# Engineering a nanobody against a bacterial tail assembly chaperone

The target is a bacterial tail assembly chaperone: MGFKLDQSGTYKWPVTVEVPIDNGKHDKHKFDGEFKRVTQSRIREMNELIQSGDLTDVDLAKEVLVGWEGIEDDQGNELKFSQSKLKQLLDVPMVATAIAKSFFDSIVGAKTKN

The starting nanobody, numbered sequentially along its chain, is: DVQLVESGGGLVHPGGSLRLSCAASGRTHIILVMGWFRQAPGKDREFVAAIRTDDGSTYYADSVQGRFTISRDNDKNSVYLQMNSLKPEDTAVYYCAAFDFNSDSDDEEDYDYWGRGTQVTVSS

The two are predicted to dock like this:
């Protein structure tokens, strides 16, 4: 199967959010994020805007996160992806940062941690 | 902060054409969708058309499909609405609008940034 020039579409990638708990510790919560495929030129622009402070983790998450699996409402039911629910999710501390980190991990490859 | 400024409104005969422009300024690199809404006197504001900034794909309300064309100039952060075959029913204030989520939407509540509007009047 040959490499295709048109790299459109989406892919799923794990997102881990560390939520602070008592005694200076964190709980890890995972869900699968659906990320849009992004061109190398846009990746370069993202990196430049991040370095200049003109693009935040929230801005990035709004651009690249187009779906999810494994997020539940307070009844334990699947929380379906929507713009309004994404706005709510991004208001949770550390979530935007976790999404941005997972996105960049996905495009440079998940490197083995020592 | 994103600011949107419309231009190009005016008076036109039925069957005529008009081109609206919307210029974006400020933090324009966060804009992922730009579009147009309109509000006729005594009516709710309604969706007209939108364009994605990433791939240029477009979406139209049924009432304008085939008559209106939305397009974008990336170099100038501008969006255009070419309106052909205009009808008296197209008379309205036209608003440029935008939002910073990667989704398609015809719901005005999803649009975070708005212009002040430009009047279009179609009259014999």
């Amino acid at each position: 199967m040959g490499f295709k020039l048109d790299q459109s579409g989406t892919y799923k990638w794990p997102v881990t959010v560390e939520v602070p708990i008592d005694n200076g510790k964190h709980d890890k919560h995972k869900f699968d994020g659906e990320f849009k495929r992004v061109t190398q030129s846009r990746i370069r622009e993202m990196n430049e805007l991040i370095q200049s402070g003109d693009l935040t983790d929230v801005d990035l998450a709004k651009e690249v996160l187009v779906g999810w699996e494994g997020i539940e409402d307070d009844q334990g039911n699947e929380l379906k992806f929507s713009q309004s629910k994404l706005k709510q999710l991004l208001d949770v501390p550390m979530v935007a940062t976790a999404i941005a980190k997972s996105f960049f991990d996905s495009i440079v490859g998940a490197k083995t941690k020592n | 902060d994103v600011q949107l400024v419309e231009s190009g409104g005016g008076l036109v005969h039925p069957g005529g054409s008009l081109r609206l422009s919307c210029a974006a300024s400020g933090r324009t690199h966060i804009i992922l969708v730009m579009g147009w809404f309109r509000q006729a006197p005594g009516k709710d504001r309604e969706f007209v058309a939108a364009i994605r900034t990433d791939d240029g794909s477009t979406y139209y309300a049924d009432s304008v499909q085939g008559r209106f064309t939305i397009s974008r100039d990336n170099d100038k952060n501008s969006v255009y609405l070419q309106m052909n075959s205009l009808k008296p029913e197209d008379t309205a204030v036209y608003y440029c609008a935008a939002f910073d989520f990667n989704s398609d939407s015809d719901d005005e509540e999803d649009y975070d940034y708005w212009g002040r509007g430009t009047q279009v009047t179609v009259s014999s």

All structures and outcomes here are computed predictions, untested by experiment.

## The CDR loops around target K36, L49 and Q83

Step 1 makes the changes H29Y+S103T, and predicted affinity rises. In CDR1, H29 lies against target L49 and D54 and hydrogen-bonds to the latter's backbone. Y29 keeps these contacts and adds a backbone hydrogen bond with target R42. In CDR3, threonine preserves serine's hydrogen bond to target Q83. The larger ring may suit the surface around L49, although either change could be responsible. Both enter the working design.

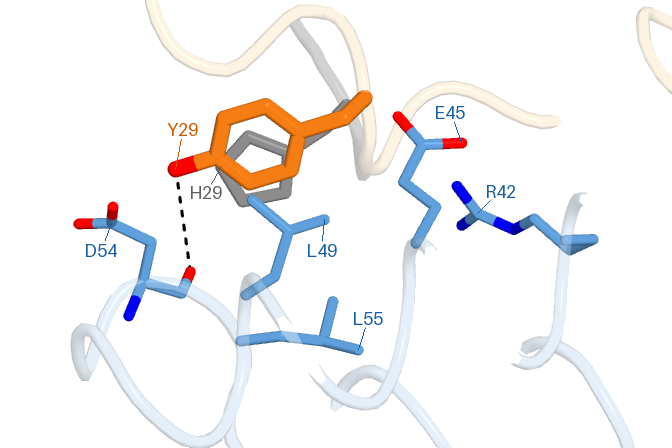
H29Y beside target R42, L49 and D54, with the old side chain gray, the new one orange and target residues blue. These views use one predicted model apiece and draw its polar contacts as dashes; the text counts only contacts that most of the models share.

Step 2 tries D54E+N102D. Computed binding goes down sharply, and the pair is dropped. The binder's D54, in CDR2, forms a salt bridge with target K36, while N102 in CDR3 hydrogen-bonds to the backbone of target K62 and E63 and rests against E63 and V66. The variant cannot be placed reliably on the target. An acid at 102 might be repelled by E63, but its effect is not isolated.

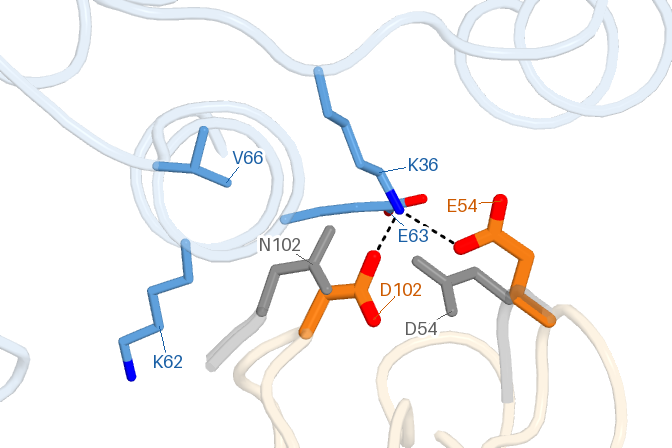
D54E+N102D with target K36, K62, E63 and V66.

With V33R+F99S in step 3, the nanobody is predicted to bind more tightly. V33 in CDR1 has no persistent partner, whereas the longer arginine reaches target Q83 with a hydrogen bond. In CDR3, F99 leans on that same glutamine, and serine only grazes it. Exchanging a nonpolar contact for a polar one plausibly suits the glutamine's amide. Both changes are carried forward.

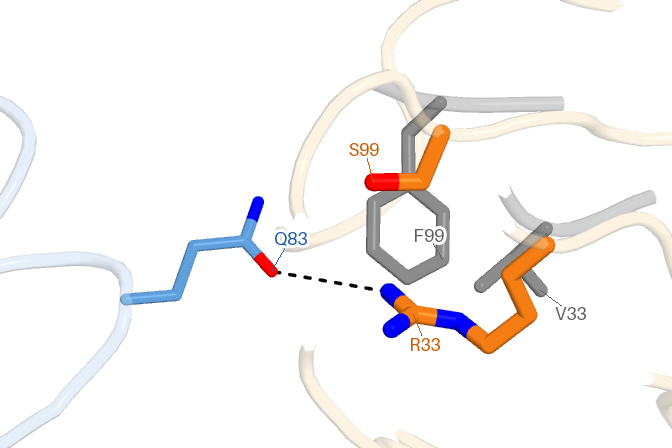
V33R+F99S around target Q83.

Step 4 introduces D55W+D110T, and predicted affinity falls. In CDR2, D55 only brushes target K36, while tryptophan lies against target S8 and T39. In CDR3, T110 keeps the backbone hydrogen bond to target Q83 but loses aspartate's close fit against it. Binder T103 also loses its bond to Q83, and D100 its packing against target K62. These losses seem to outweigh the new aromatic contact, and neither change is kept.

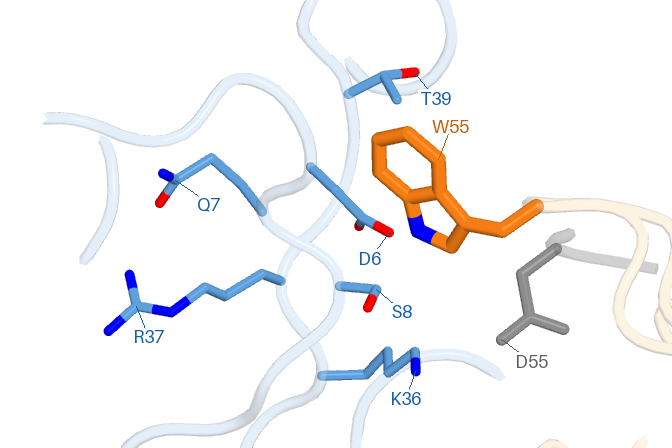
D55W near target S8, K36 and T39.

## CDR3 along target K62, Q83 and K87

Step 5 tests T103Y+D110Y, for which computed binding goes down steeply. In the working design, T103 touches target F81 and hydrogen-bonds to Q83; tyrosine there makes no lasting contact. Y110 still lies against Q83 but lacks the backbone hydrogen bond, and binder D100 no longer nestles against target K62. The rings are probably too bulky for this arrangement of short polar groups, and they are set aside.

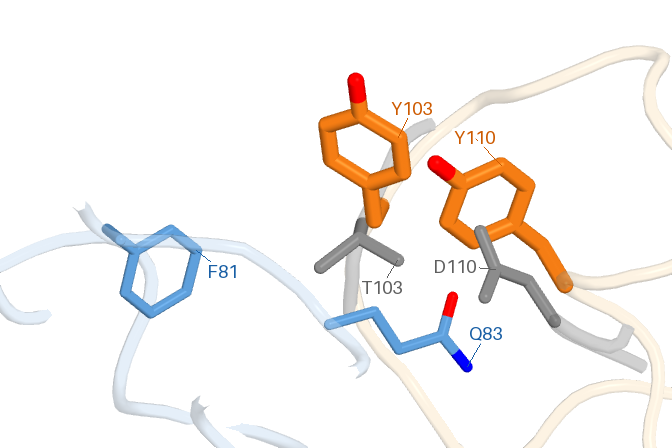
T103Y+D110Y beside target F81 and Q83.

In step 6, the D100K+F101Y variant is predicted to bind far more weakly and is discarded. D100 forms a salt bridge with target K62, despite lying near the acidic D59. F101 sits among target K62, Q83, L86 and K87, where leucine and the lysines' hydrocarbon stems offer a nonpolar surface. No dependable bound structure emerges for the variant. Lysine could repel K62, and tyrosine's hydroxyl could be hard to accommodate.

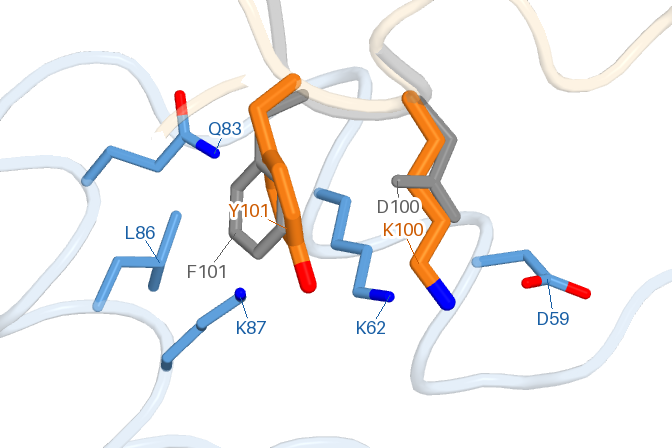
D100K+F101Y laid onto the earlier design's pose, with target D59, K62, Q83, L86 and K87.

Step 7 makes R33Q+D112S, and predicted affinity falls sharply. R33's hydrogen bond to target Q83 disappears, as does the salt bridge from CDR3's D112 to target K87. Neither replacement finds a steady partner, and binder D100 loses its packing on target K62. Shorter reach and loss of charge may both contribute. The working design stays as it is.

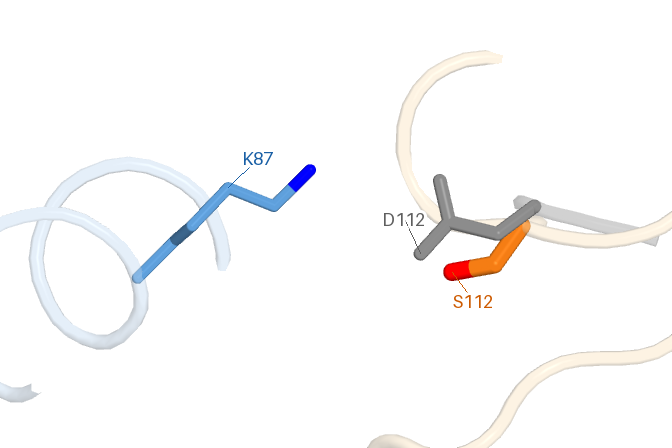
D112S beside target K87.

For D110F+D112A, in step 8, computed binding goes down by a large margin. F110 lies against target Q83 and S84, and binder T103 gains packing on Q83. However, the backbone hydrogen bond from 110 to Q83 is gone, and alanine cannot pair with target K87. Added surface contact appears to be a poor substitute for these polar interactions, so both aspartates remain.

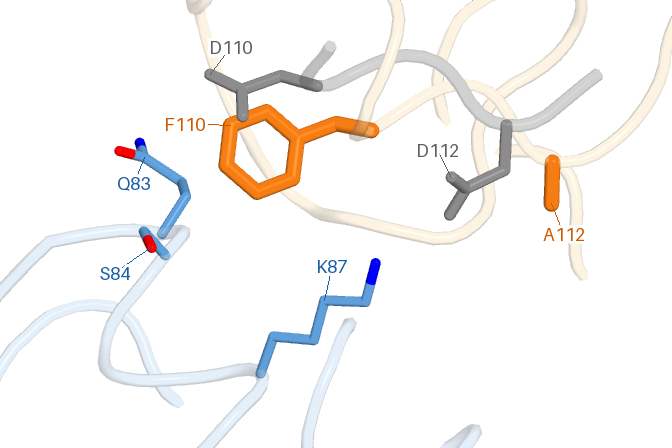
D110F+D112A with target Q83, S84 and K87.

Step 9 places D110S+D112N at the same positions. The variant is predicted to bind more weakly and is not kept. S110 scarcely reaches target Q83, and N112 loses the link to K87. Binder T103 gives up its bond to Q83, while D100 loses both its packing on target K62 and its unfavorable closeness to D59. Since these replacements are small and polar, the result suggests that negative charge itself is useful here.

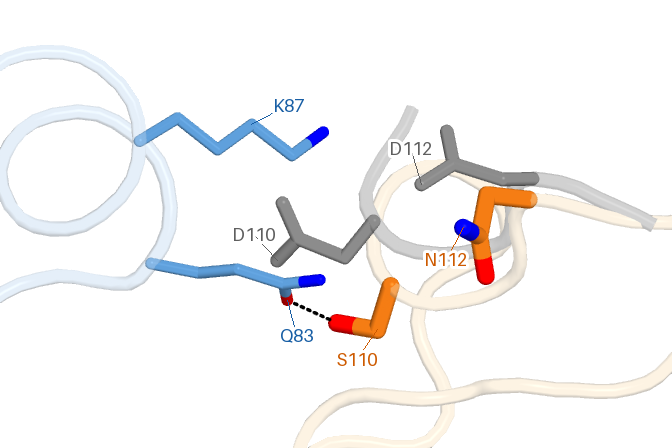
D110S+D112N with target Q83 and K87.

## The charged surface around target K36, K62 and E63

Step 10 combines L32V+D54E+D55S, and predicted affinity falls. In CDR1, valine maintains leucine's contact with target E63. The binder's E54 trades the K36 salt bridge for a hydrogen bond to target T39 and contact with T39 and R42, which brings its charge near E63. S55 loses a marginal contact with K36, and binder R52 no longer sits near that lysine. The longer acid may be less well placed than aspartate. None of the changes is retained.

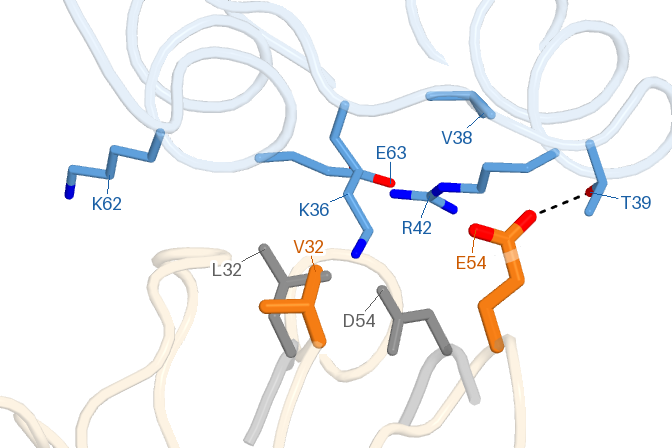
L32V and D54E among target K36, T39, R42 and E63.

Step 11 tries D100E+D112E, and computed binding goes up. E100 keeps the salt bridge to target K62 and remains near D59, though it no longer packs against the lysine. E112 exchanges the K87 salt bridge for a hydrogen bond to target Q83. That particular bridge therefore seems dispensable when an acid at 112 finds another partner, although the two changes cannot be judged separately. Both join the working design.

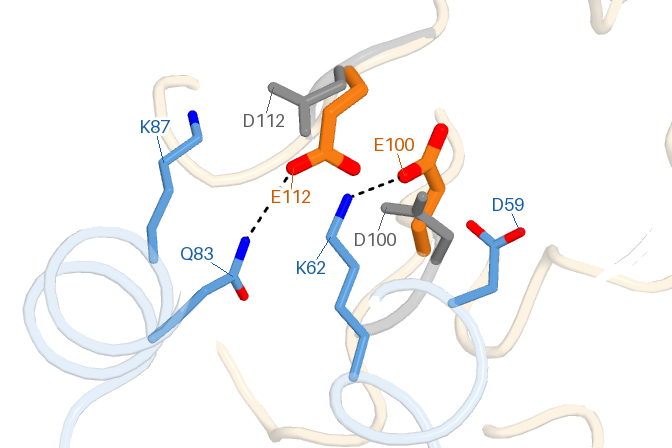
D100E+D112E with target D59, K62, Q83 and K87.

## The rim and the patch around target L86

With R52K+S57N+E108P in step 12, predicted affinity falls steeply, and the changes are dropped. In CDR2, R52 lies near the like-charged target K36, while neither S57 nor CDR3's E108 has a steady contact. The variant has no reliable placement, and the old contacts do not explain so large a loss.

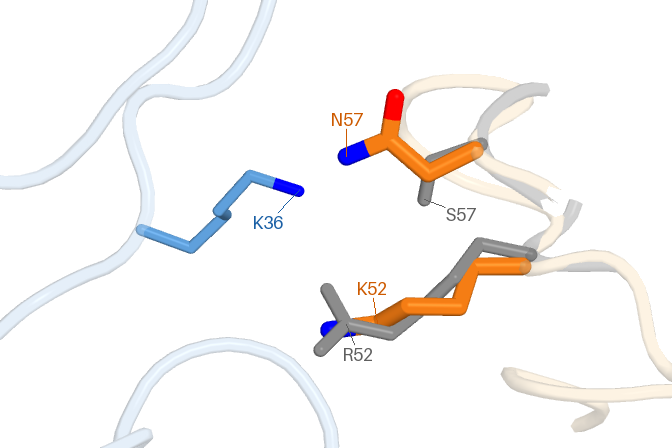
R52K and S57N laid onto the earlier design's pose, near target K36.

Step 13 gives F101Y+T103S, which is predicted to bind much more weakly and is set aside. Its binding mode is uncertain, leaving in doubt both F101's fit near target L86 and T103's contacts with target F81 and Q83. Serine at 103 bonds to Q83 in the starting design, so suspicion falls mainly on tyrosine. As in step 6, its hydroxyl may disturb a snug nonpolar site.

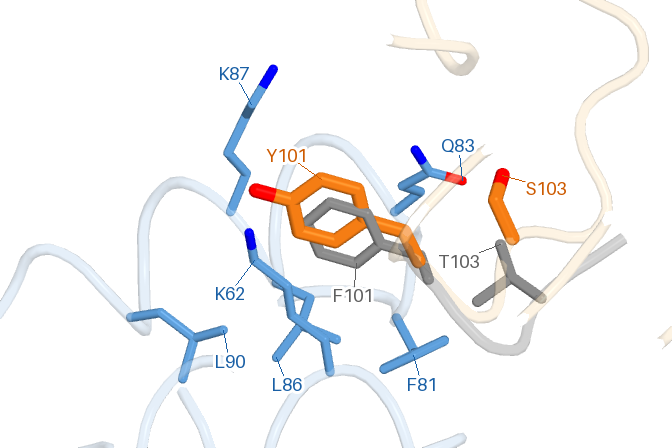
F101Y+T103S laid onto the earlier design's pose, with target K62, F81, Q83, L86 and K87.

Step 14 makes E108P+Y111F, and computed binding is essentially unchanged. Neither CDR3 position engages the target steadily, before or after. Proline is tolerated in this pairing, which argues against blaming it alone for step 12. The working design keeps E108 and Y111.

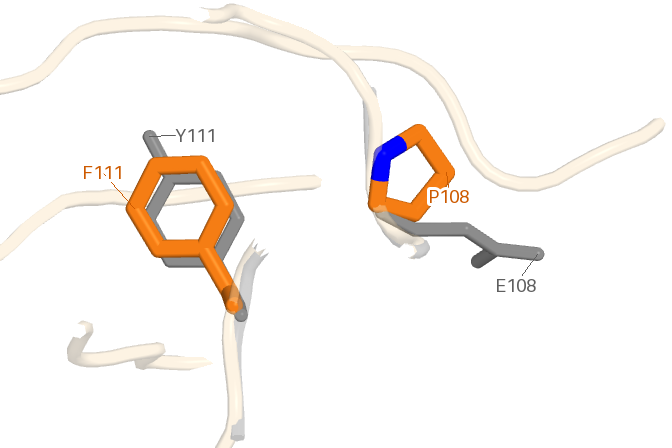
E108P+Y111F, with no target residue close enough to be drawn.

In step 15, F101D+T103F makes predicted affinity fall sharply, and the pair is rejected. The new contacts cannot be modelled with confidence. Aspartate presumably cannot replace the ring against target L86, even with K62 and K87 nearby. Phenylalanine at 103, meanwhile, has no hydroxyl to offer target Q83 and is bulky like the tyrosine of step 5.

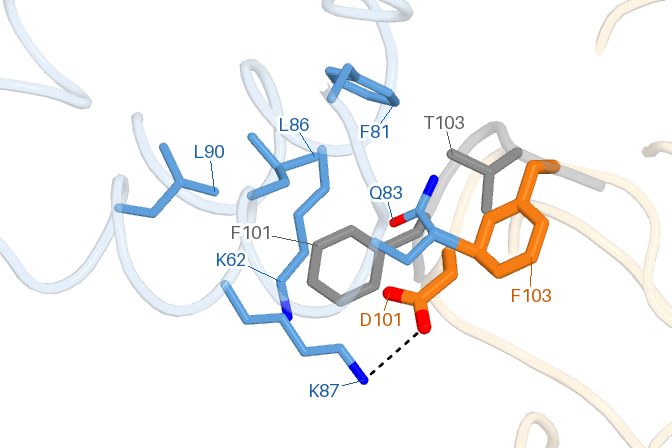
F101D+T103F among target K62, F81, Q83, L86 and K87.

Step 16 tests Y29W+F101E. Computed binding goes down greatly, and neither change is adopted. With no trustworthy bound structure, it is unclear whether tryptophan can take over Y29's place against target L49 and D54. Glutamate puts a charge where F101 supplies a nonpolar ring. Every variant lacking F101 loses a well-defined pose, which points to that ring as an anchor, although each carries another change.

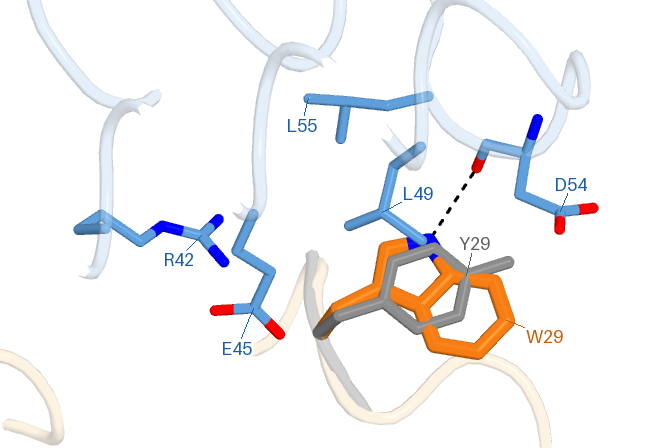
Y29W beside target R42, L49 and D54.

## CDR1 and CDR2 beside target E63 and K36

Step 17 introduces L32A+R52K+S57N, and the nanobody is predicted to bind more tightly. Alanine gives up leucine's contact with target E63, K52 remains near target K36 as arginine does, and N57 has no steady partner. The contacts do not explain the gain. The same CDR2 changes appear in step 12 with a very different result, so their effect seems to depend on what accompanies them. All three are kept.

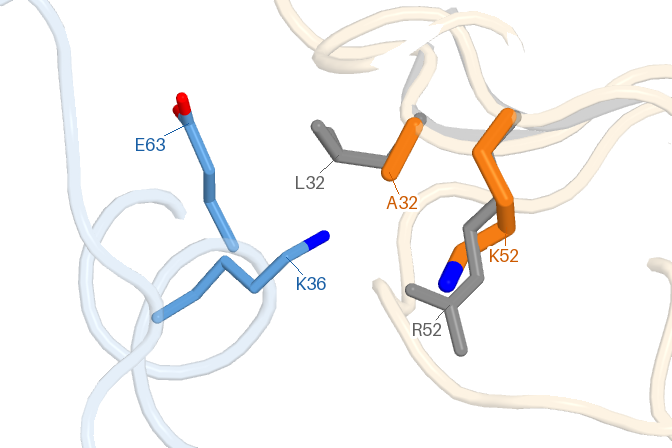
L32A and R52K with target K36 and E63.

## The whole interface

The best design carries H29Y+L32A+V33R+R52K+S57N+F99S+D100E+S103T+D112E. Its predicted affinity is far above that of the start, and its interface is modelled with confidence.

Its sequence is: DVQLVESGGGLVHPGGSLRLSCAASGRTYIIARMGWFRQAPGKDREFVAAIKTDDGNTYYADSVQGRFTISRDNDKNSVYLQMNSLKPEDTAVYYCAASEFNTDSDDEEDYEYWGRGTQVTVSS

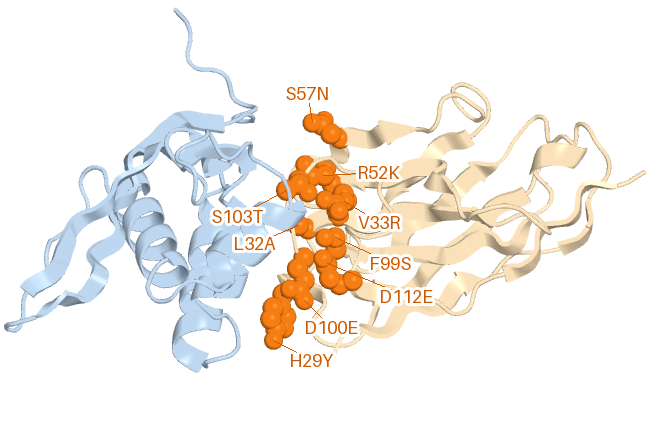
The final complex, with the target pale blue, the binder pale orange and side chains that differ from the start as orange spheres.

The predictions favor a CDR3 with phenylalanine at 101, seated among target K62, Q83, L86 and K87. Beside it, they favor an acid at 100 to pair with K62 and a neutral asparagine at 102 to bond with the target backbone. Target Q83 is best served by polar partners: a long arginine at binder position 33, a small hydroxyl-bearing residue at 103, and acids at 110 and 112.

In CDR1, the favored design sets Y29 against target L49 and D54, while R27 and I30, which are never varied, engage target D59. In CDR2, the binder's D54 and D55 both form salt bridges with target K36 in the final model.

The predictions disfavor replacing F101, reversing the charge at 100, placing an acid at 102, putting aromatic rings at 103 or 110, lengthening the binder's D54 and neutralizing 110 or 112. Because every step combines changes, these preferences are inferences from the combinations tried.